# Reworking a nanobody against phosphopantetheine adenylyltransferase

The target is a bacterial phosphopantetheine adenylyltransferase, an enzyme of coenzyme A biosynthesis. The binder is a nanobody of 117 residues. Both chains are numbered sequentially as shown.

Target sequence: MSVNRRIAVYPGTFDPITLGHIDVLRRAGHIFDHVMVAVAPSDSKSPWFSLDERLAMAREACSDLPNVSVETLSGLTAEFARSRGAAVIIRGLRKFSDFEFEFDLAHANRLLAPEIETVVLMPSKEQFVTSSSFVKDIARHRIAAAADFVPPCVMPRLKAKMATLSK

Starting nanobody: QVQLQESGGGLVQPGGSLRLSCAASGSISSFVFQGWYRQAPGKQRELVAAITNSGTPGYADSVKGRFTISRDNAKNTVYLQMNSLKPEDTAVYYCTANRSNQRSLYWGQGTQVTVSS

Modelled complex:
């Protein structure tokens, strides 16, 4: 008798993790038995937070979510998912302009790891605009307002970051 | 910005071979995969081959066994060896790459491959 694995990987930079990400994770919990948050080490030019800081925030933010774990993403997401026995990659879709990229990425992953499926989840209406970039923009202009868009554990780190960036 | 430059396209008879090259420039240290799309006139583009930064290849069924993708990590160059070419392989071939944490693919300008007798 085979066991049907319902394990998914949710990859991203999470710089920082937002309530938009948490909304996707809660929705994924209705579908999958386990979701791995896979934090990319990032080769972007200017992440606000180090990998260790992003991992810490994600772990704290997800601590009350059953069946969610947090790990560092290495290499291609599809190969990472395979190595962890996950059958699914979750992608969040917030705007139509992202669809062409997500379509091409899913096809590349299918060629490279045909046993892995890509699932796109859309955030709720309340979290549709909530991204790390949106949070950073709010923090620059009105740090207190960022509290509406991030897990509570993120606010002290945002405030500390803004203190070092204020120029 | 990363630039991709294809070469090696041309005209070839059915059953012939071509080798495409895609040299990457700029800041390329973190590609997670590179690949080749093709688009024939009046058709949607098709991903025909891809390779991870660890060297794992993948192929579309239409080219499996005839095309081989490979990577020279020292030169940041990806090759597509195309053997046993058929008229239905006629297309513009585009090199692509994806960098970790980017929500876009890099694309080359394309190189024409024509298979006809």
């Amino acid at each position: 008798m085979s066991v049907n694995r319902r394990i998914a990987v949710y990859p991203g930079t999470f710089d920082p993790i937002t309530l938009g990400h948490i909304d996707v994770l809660r929705r994924a919990g209705h579908i999958f038995d386990h979701v791995m948050v896979a934090v990319a080490p990032s080769d972007s030019k200017s992440p606000w937070f180090s990998l260790d800081e992003r991992l810490a925030m994600a772990r704290e933010a997800c601590s009350d979510l059953p069946n969610v774990s947090v790990e560092t993403l290495s290499g291609l997401t599809a190969e990472f998912a395979r190595s962890r026995g996950a059958a699914v990659i979750i992608r969040g879709l917030r705007k139509f302009s992202d669809f062409e990229f997500e379509f091409d990425l899913a096809h590349a992953n299918r060629l490279l790891a045909p046993e892995i499926e890509t699932v796109v989840l859309m955030p709720s209406k309340e979290q549709f605009v909530t991204s790390s970039s949106f949070v950073k923009d709010i923090a620059r202009h009105r740090i207190a307002a960022a509290a509406d868009f991030v897990p509570p554990c993120v606010m002290p780190r945002l405030k500390a970051k803004m203190a070092t960036l204020s120029k | 910005q990363v630039q991709l430059q294809e070469s090696g396209g041309g005209l070839v008879q059915p059953g012939g071979s071509l080798r495409l090259s895609c040299a990457a420039s700029g800041s390329i240290s973190s590609f997670v995969f590179q690949g080749w799309y093709r688009q024939a006139p009046g058709k949607q583009r098709e991903l025909v081959a891809a390779i991870t930064n660890s060297g794992t290849p993948g192929y579309a069924d239409s080219v499996k066994g005839r095309f081989t993708i490979s990577r020279d990590n020292a030169k940041n160059t990806v090759y597509l060896q195309m053997n046993s070419l058929k008229p239905e392989d006629t297309a513009v071939y585009y090199c692509t790459a994806n960098r970790s944490n980017q929500r876009s693919l890099y694309w080359g300008q394309g190189t024409q491959v024509t298979v006809s007798s």

The nanobody sits across a surface that is part greasy, part acidic. In CDR1, the binder's Phe33 lies against the target's Leu76, Leu105, Ala108 and Leu112, next to Val32 on Gly75 and Leu76. In CDR2, Thr52 and Thr56 hydrogen-bond to the target's Glu79, while Ala50 meets Leu112. In CDR3, Arg99 pairs with the target's Asp43, Arg103 with its Asp98 and Glu102, and Leu105 covers its Phe101 and Asp104. From the framework, Arg45 and Tyr37 reach the target's Asp104.

Every structure here, and every gain, loss or lack of change, is computed, not measured. Each mutant is compared with the template, the best design so far, and replaces it only if predicted to be better.

## 1. F33I, G58M and R103Y

Basically, F33I, G58M and R103Y together push predicted binding sharply downward, so the template stays as it was. The model offers no trustworthy pose for the mutant, so only the old contacts can guide us. Arg103 makes salt bridges to the target's Asp98 and Glu102, and tyrosine cannot replace that positive charge, which may contribute. Phe33 also gives up its ring, and Gly58, lightly touching Leu111 and Leu112, gains a long side chain.

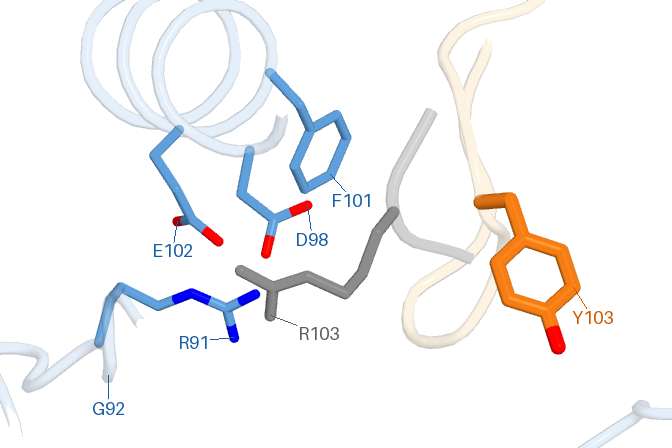
Close-up of R103Y laid onto the earlier design's pose, near target residues Arg91, Asp98, Phe101 and Glu102; the old side chain is gray, the new one orange and the target blue. In every panel, a dashed line is a polar contact in that particular model; only those that persist from model to model count as bonds in the text.

## 2. F33Y, T52L and N98D

When F33Y, T52L and N98D are introduced into the template, binding to the target is predicted to be much weaker, and none is kept. Again the mutant's placement is too uncertain to read. In the template, Phe33 sits among the target's Leu76, Leu105, Ala108 and Leu112, where tyrosine's added hydroxyl may be unwelcome. T52L removes the group that hydrogen-bonds to Glu79, and N98D puts a negative charge near Phe101 and Leu105.

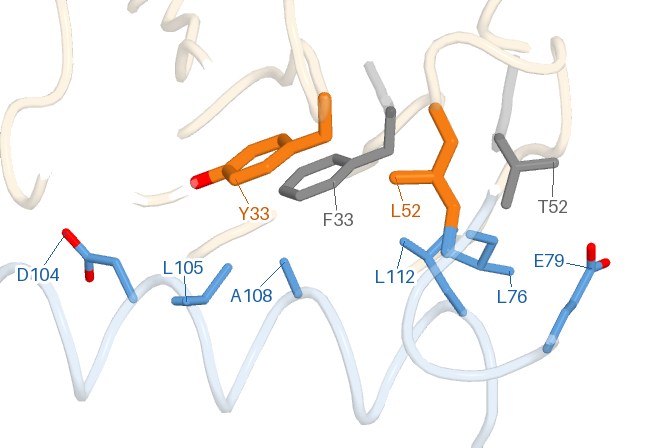
Close-up of F33Y and T52L, with target residues Leu76, Glu79, Leu105, Ala108 and Leu112.

## 3. S30Q, I51A and S100F

Here's what S30Q, I51A and S100F do to this binder: they lower its predicted affinity by a large margin, and the template is unchanged. Ser30 starts with a hydrogen bond to the target's Asp43, Ile51 only grazes Leu112, and Ser100 lies lightly against Ala40 and Asp43. With no dependable model of the mutant, the contacts cannot say which replacement does the damage.

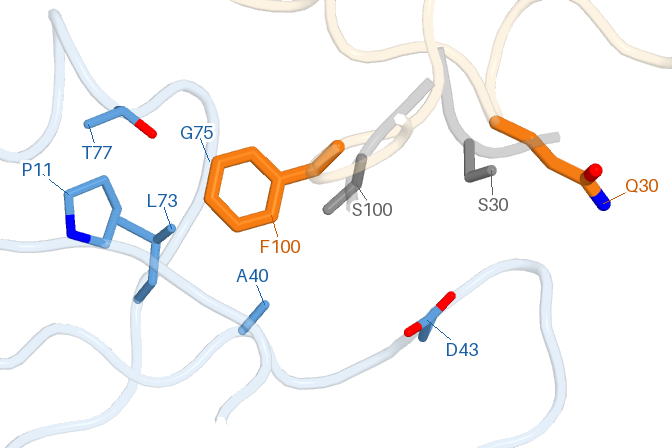
Close-up of S100F and S30Q, with target residues Ala40, Asp43, Leu73, Gly75 and Thr77.

## 4. G58I and Q102V

Basically, G58I and Q102V push predicted binding steeply downward, and neither is carried forward. Both positions make only slight contact at the start: Gly58 with the target's Leu111 and Leu112, Gln102 with its Phe101. No reliable pose emerges for the mutant. One plausible reason is size, since a branched isoleucine may crowd a spot that glycine fills with no side chain at all.

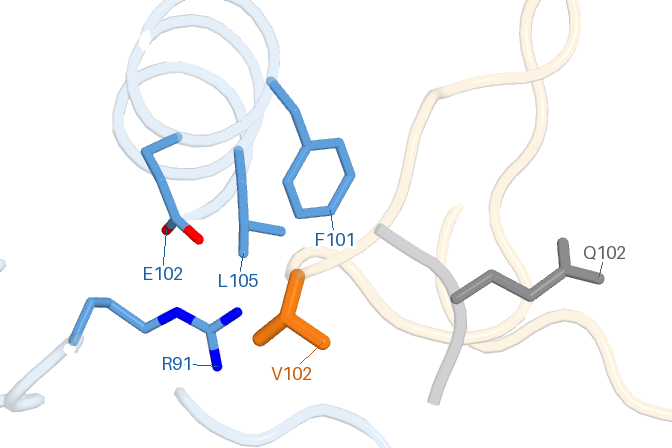
Close-up of Q102V laid onto the earlier design's pose, with target residues Arg91, Phe101, Glu102 and Leu105.

## 5. T52I, Y59N and S104F

With T52I, Y59N and S104F introduced into the template, binding is predicted to be far weaker, so the template holds. Thr52 both packs on the target's Glu79 and Leu112 and hydrogen-bonds to Glu79; isoleucine can offer only the packing. Tyr59 and Ser104 brush Leu111 and Phe101. The mutant's pose is unresolved, so the share of each replacement remains open.

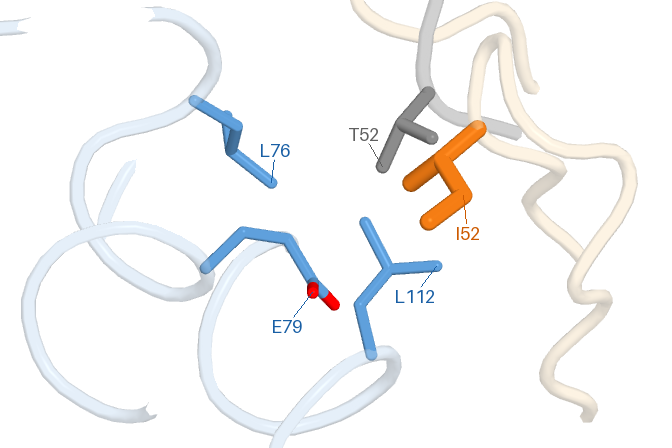
Close-up of T52I, with target residues Leu76, Glu79 and Leu112.

## 6. A50S and T52V

Here's what A50S and T52V do to this binder: they lower its predicted affinity greatly, and the template stands. Ala50 rests on the target's Leu112, where serine's polar hydroxyl may be a poorer match. T52V keeps a similar shape but loses the hydroxyl, and with it the means to hydrogen-bond to Glu79. How the mutant would actually sit is not clear from the model.

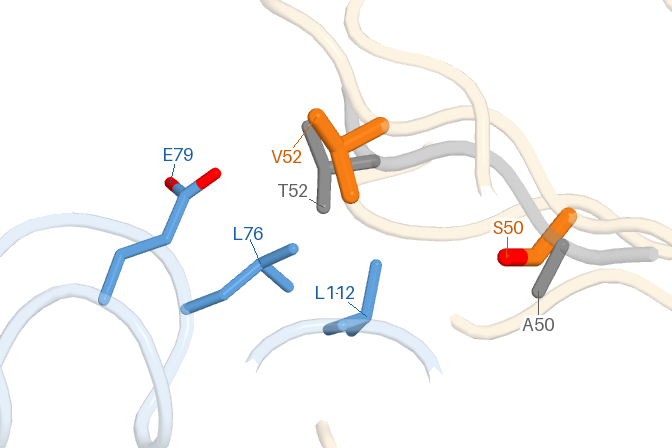
Close-up of T52V and A50S, with target residues Leu76, Glu79 and Leu112.

## 7. A50I and R99H

Basically, A50I and R99H push predicted binding strongly downward, and the template is retained. Ala50 is a small residue on the target's Leu112, and isoleucine is much larger. Arg99 forms a salt bridge with the target's Asp43; histidine carries positive charge less dependably, which may weaken that pairing. The mutant has no well-defined pose to test either idea.

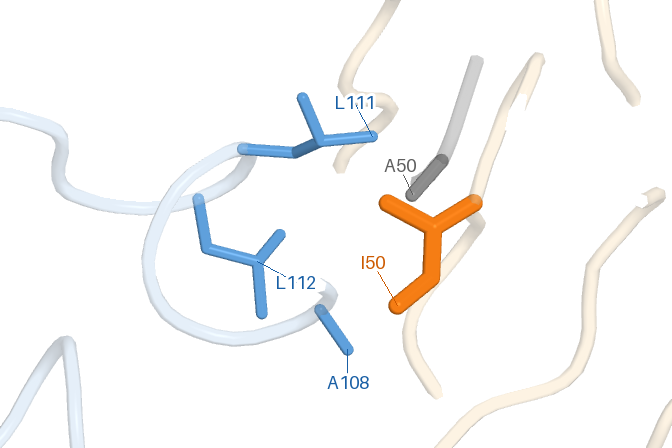
Close-up of A50I, with target residues Ala108, Leu111 and Leu112.

## 8. G58S and L105F

When G58S and L105F enter the template, binding to the target is predicted to be badly weakened, and both are dropped. The binder's Leu105 packs on the target's Phe101 and Asp104, and the bigger phenylalanine may not fit the same space. Gly58 gains just a small polar side chain beside Leu111 and Leu112. The model does not settle on a pose, so the two effects cannot be separated.

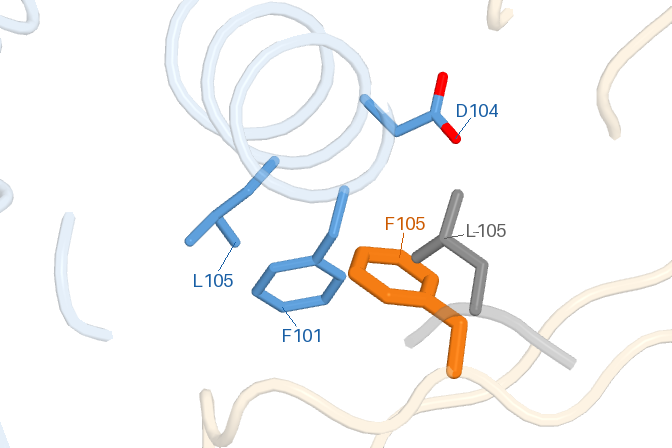
Close-up of L105F, with target residues Phe101, Asp104 and Leu105.

## 9. T52S and S104H

Here's what T52S and S104H do to this binder: they raise its predicted affinity, and both enter the template. Ser52 keeps the hydrogen bond to the target's Glu79 but gives up threonine's packing on Glu79 and Leu112. His104, like Ser104, only skims Phe101. Elsewhere, Asn53 now packs on Gly75 and its side chain hydrogen-bonds to the backbone of Leu76, while Asn98 packs on Phe101. The smaller serine may let the loop settle better, though neither replacement is isolated.

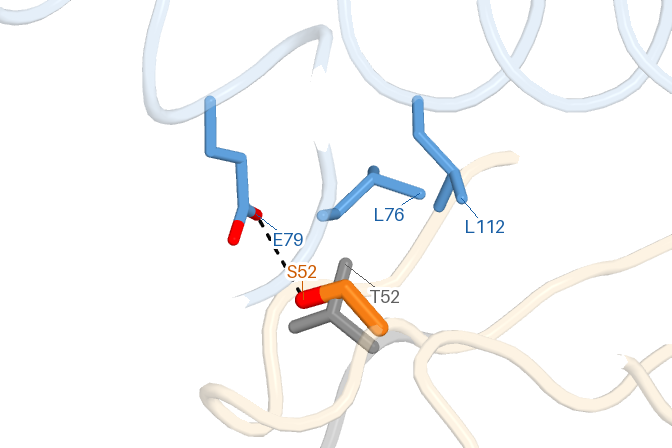
Close-up of T52S, with target residues Leu76, Glu79 and Leu112.

## 10. N101G and Q102E

Basically, N101G and Q102E push predicted binding upward, and both join T52S and S104H in the template. Asn101 had packed on the target's Ala40 and hydrogen-bonded to Thr13; Gly101 still reaches Thr13, now through its own backbone. Glu102 moves from a faint touch on Phe101 to packing on Asp43 and a hydrogen bond with Ser44. That new polar partner may help, even though Asn98 loses its packing on Phe101.

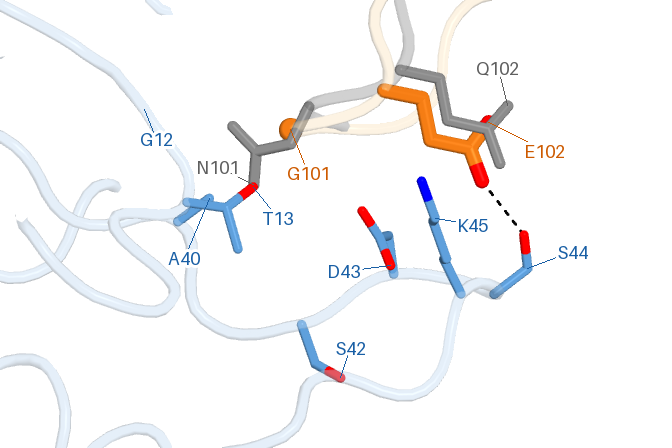
Close-up of N101G and Q102E, with target residues Thr13, Ala40, Asp43, Ser44 and Lys45.

## 11. V32A, N98Y and S100E

When V32A, N98Y and S100E are introduced into the template, predicted binding to the target is improved, and all three are carried forward. Ala32 keeps Leu76 but loses Gly75. Tyr98 turns a glancing contact into packing on the target's Phe101 and Leu105, a sensible match for an aromatic ring. Glu100 packs on Leu73 and Thr77 and hydrogen-bonds to Thr77, including its backbone. The price is Phe33's contact with Leu76, Tyr37's hydrogen bond to Asp104 and Leu47's packing on His107.

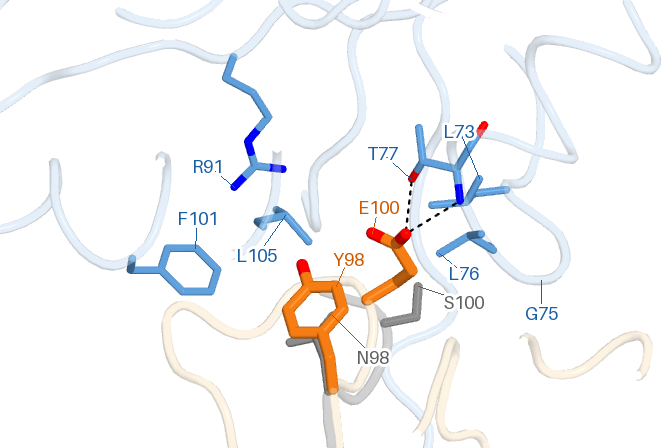
Close-up of S100E and N98Y, with target residues Leu73, Leu76, Thr77, Phe101 and Leu105.

## 12. S52T, Y98D and L105T

Here's what S52T, Y98D and L105T do to this binder: they cut its predicted affinity heavily, so the template is kept. Thr52 actually gains packing on the target's Leu76 and Glu79 and holds its hydrogen bond to Glu79. In CDR3, however, the new Asp98 and Thr105 both merely graze the target's Phe101. Swapping two greasy contacts for small polar or charged ones is the likelier cost. Asn53 also loses Gly75 and Leu76.

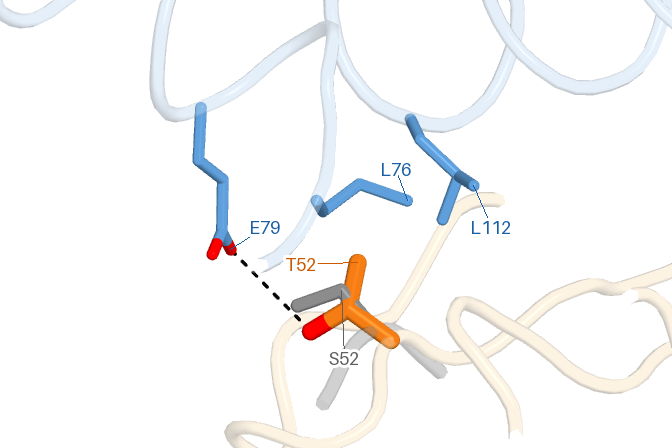
Close-up of S52T, with target residues Leu76, Glu79 and Leu112.

## 13. P57T, H104K and L105F

Basically, P57T, H104K and L105F push predicted binding far downward, and the template is unchanged. Thr57 and Lys104 touch the target as faintly as before, at Leu112 and Phe101. Phe105 keeps Phe101 and Asp104 and adds the target's Leu105, so lost packing there is not the explanation. Its bulk may disturb the surroundings: Asn53 lets go of Gly75 and Leu76, and Glu100 loses its hydrogen bond to the backbone of Thr77.

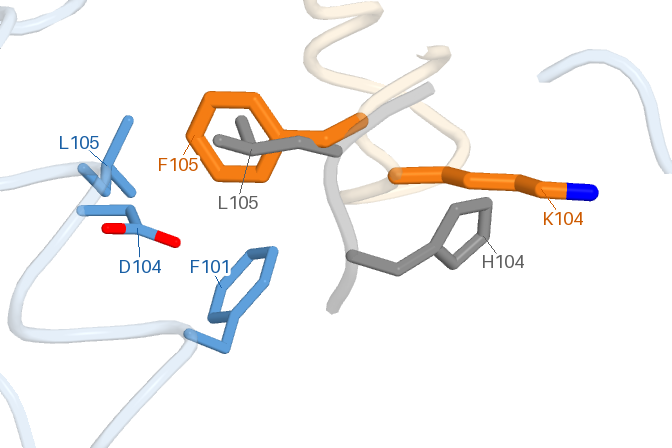
Close-up of L105F and H104K, with target residues Phe101, Asp104 and Leu105.

## 14. T56Y and G101S

Once T56Y and G101S are introduced into the template, binding is predicted to be much weaker, and neither is adopted. Tyr56 exchanges a hydrogen bond with the target's Glu79 for packing on Leu112. Ser101 lies loosely along Thr13 and Pro41 to Ser44. Phe33 regains Leu76, but Asn53 loses its contacts and Glu100 its bond to the backbone of Thr77. These shifts do not reveal which replacement is responsible.

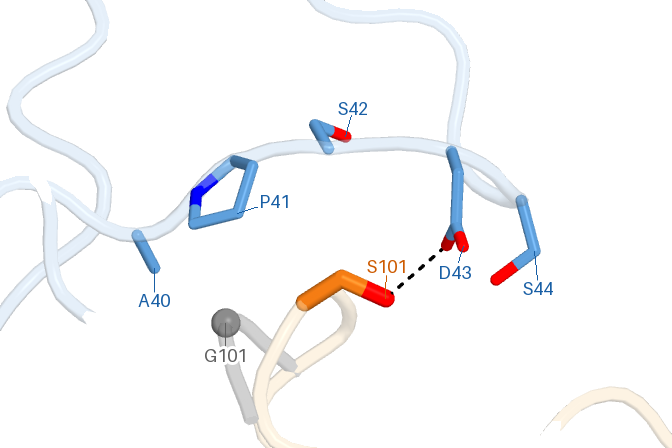
Close-up of G101S, the old binder laid onto the new pose, with target residues Ala40, Pro41, Ser42, Asp43 and Ser44.

## 15. Y98E and R99N

Here's what Y98E and R99N do to this binder: they lower its predicted affinity substantially, and the template remains. Glu98 only brushes the target's Phe101 and Leu105, where Tyr98 had packed firmly; a charged side chain is probably a poor substitute for an aromatic one there. Asn99 loses even Arg99's light touch on Ser44. Glu100 finds the backbone of Gly75 but gives up Leu73.

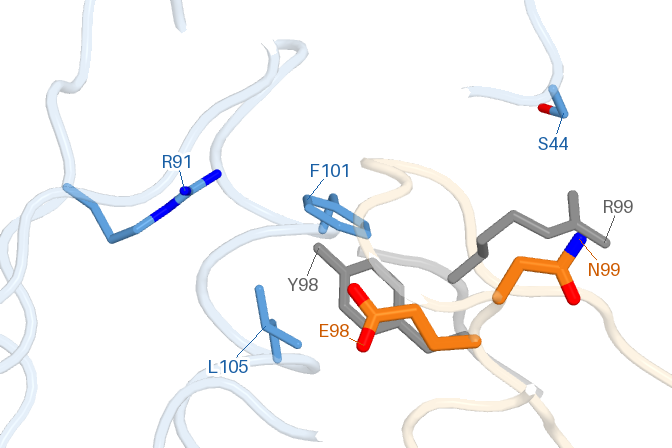
Close-up of Y98E and R99N, with target residues Ser44, Arg91, Phe101 and Leu105.

## 16. S52P and N53D

Basically, S52P and N53D push predicted binding nowhere, and the template is left as it is. Pro52 packs on the target's Glu79 and Leu112 but has no hydrogen bond to Glu79. Asp53 abandons Gly75 and Leu76, and Thr56 loses its own bond to Glu79. The contacts do not explain why so many losses cost so little, but they suggest that none of these bonds is indispensable by itself.

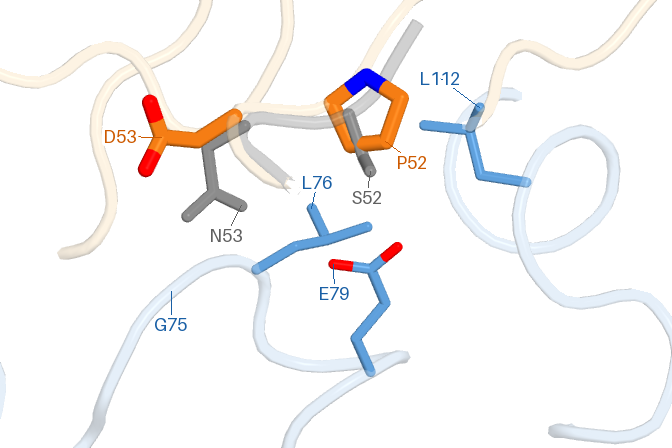
Close-up of S52P and N53D, with target residues Gly75, Leu76, Glu79 and Leu112.

## 17. F33V and H104L

When F33V and H104L are placed in the template, binding to the target is predicted to be greatly weakened, and both are set aside. Val33 touches Leu76 and Leu112 but no longer covers the target's Leu105 and Ala108, probably because it is smaller than phenylalanine. Leu104 still only skims Phe101. Tyr37 recovers Asp104 and Leu47 recovers His107, without rescuing the prediction.

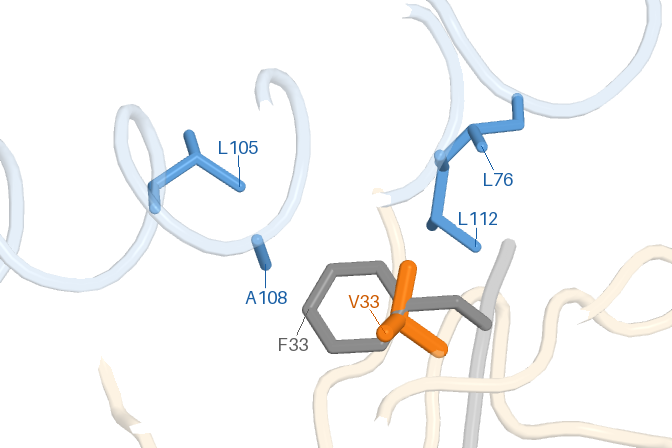
Close-up of F33V, with target residues Leu76, Leu105, Ala108 and Leu112.

## 18. S30T, R99N and L105G

Here's what S30T, R99N and L105G do to this binder: they reduce its predicted affinity severely, and the template stands. Thr30 and Asn99 make only light contacts, with Asp43 and with Ser44 and Phe101. Gly105 has no side chain to pack on the target's Phe101 and Asp104, a likely part of the loss. Tyr98 gains a hydrogen bond to Asp104, but Ala32 and Asn53 lose their contacts.

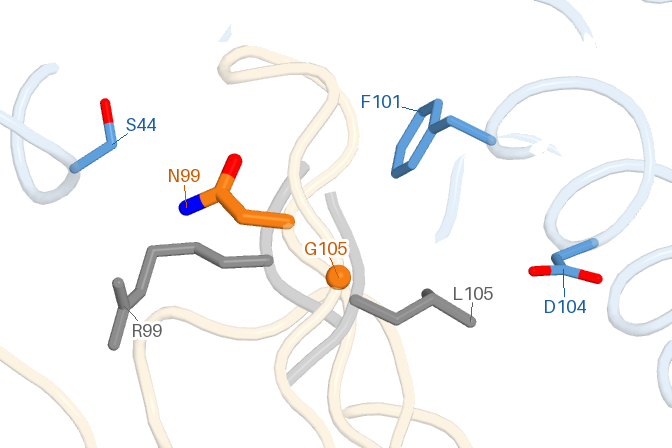
Close-up of R99N and L105G, with target residues Ser44, Phe101 and Asp104.

## The final design

The best design is the mutant from trial 11, predicted to bind far better than the starting nanobody. It carries V32A, T52S, N98Y, S100E, N101G, Q102E and S104H.

Final nanobody: QVQLQESGGGLVQPGGSLRLSCAASGSISSFAFQGWYRQAPGKQRELVAAISNSGTPGYADSVKGRFTISRDNAKNTVYLQMNSLKPEDTAVYYCTAYREGERHLYWGQGTQVTVSS

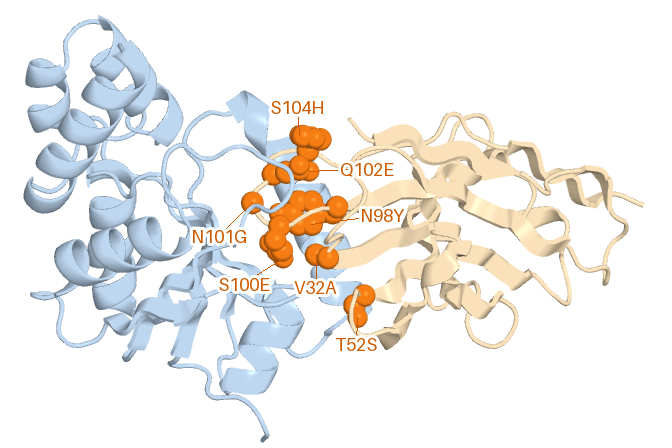
The whole final complex, target pale blue and binder pale orange, with the side chains that differ from the start as orange spheres.

## What this target wants from a binder

The predictions favor a greasy center. Position 33 does best as phenylalanine, against Leu105, Ala108 and Leu112 of the target; isoleucine, valine and tyrosine all appear in weaker mutants. Position 105 favors leucine, since larger phenylalanine and smaller threonine or glycine all coincide with losses. Small residues look safest at 50 and 58, beside Leu111 and Leu112.

Position 98 favors an aromatic side chain over Phe101 and Leu105; acids there accompany large losses. Glutamate at 100 suits Thr77, though it arrived along with Tyr98 and Ala32, so its own share is unknown. Arginine at 103 answers the acidic Asp98, and the one mutant lacking it fares badly.

Near Glu79, serine at 52 is a good choice, while leucine, isoleucine and valine are best avoided. Proline was tolerated alongside N53D, so a hydrogen bond at 52 is helpful at most, not proven essential. Nearly all these replacements were tested in company, so each lesson is a computed tendency that awaits single replacements and experiment.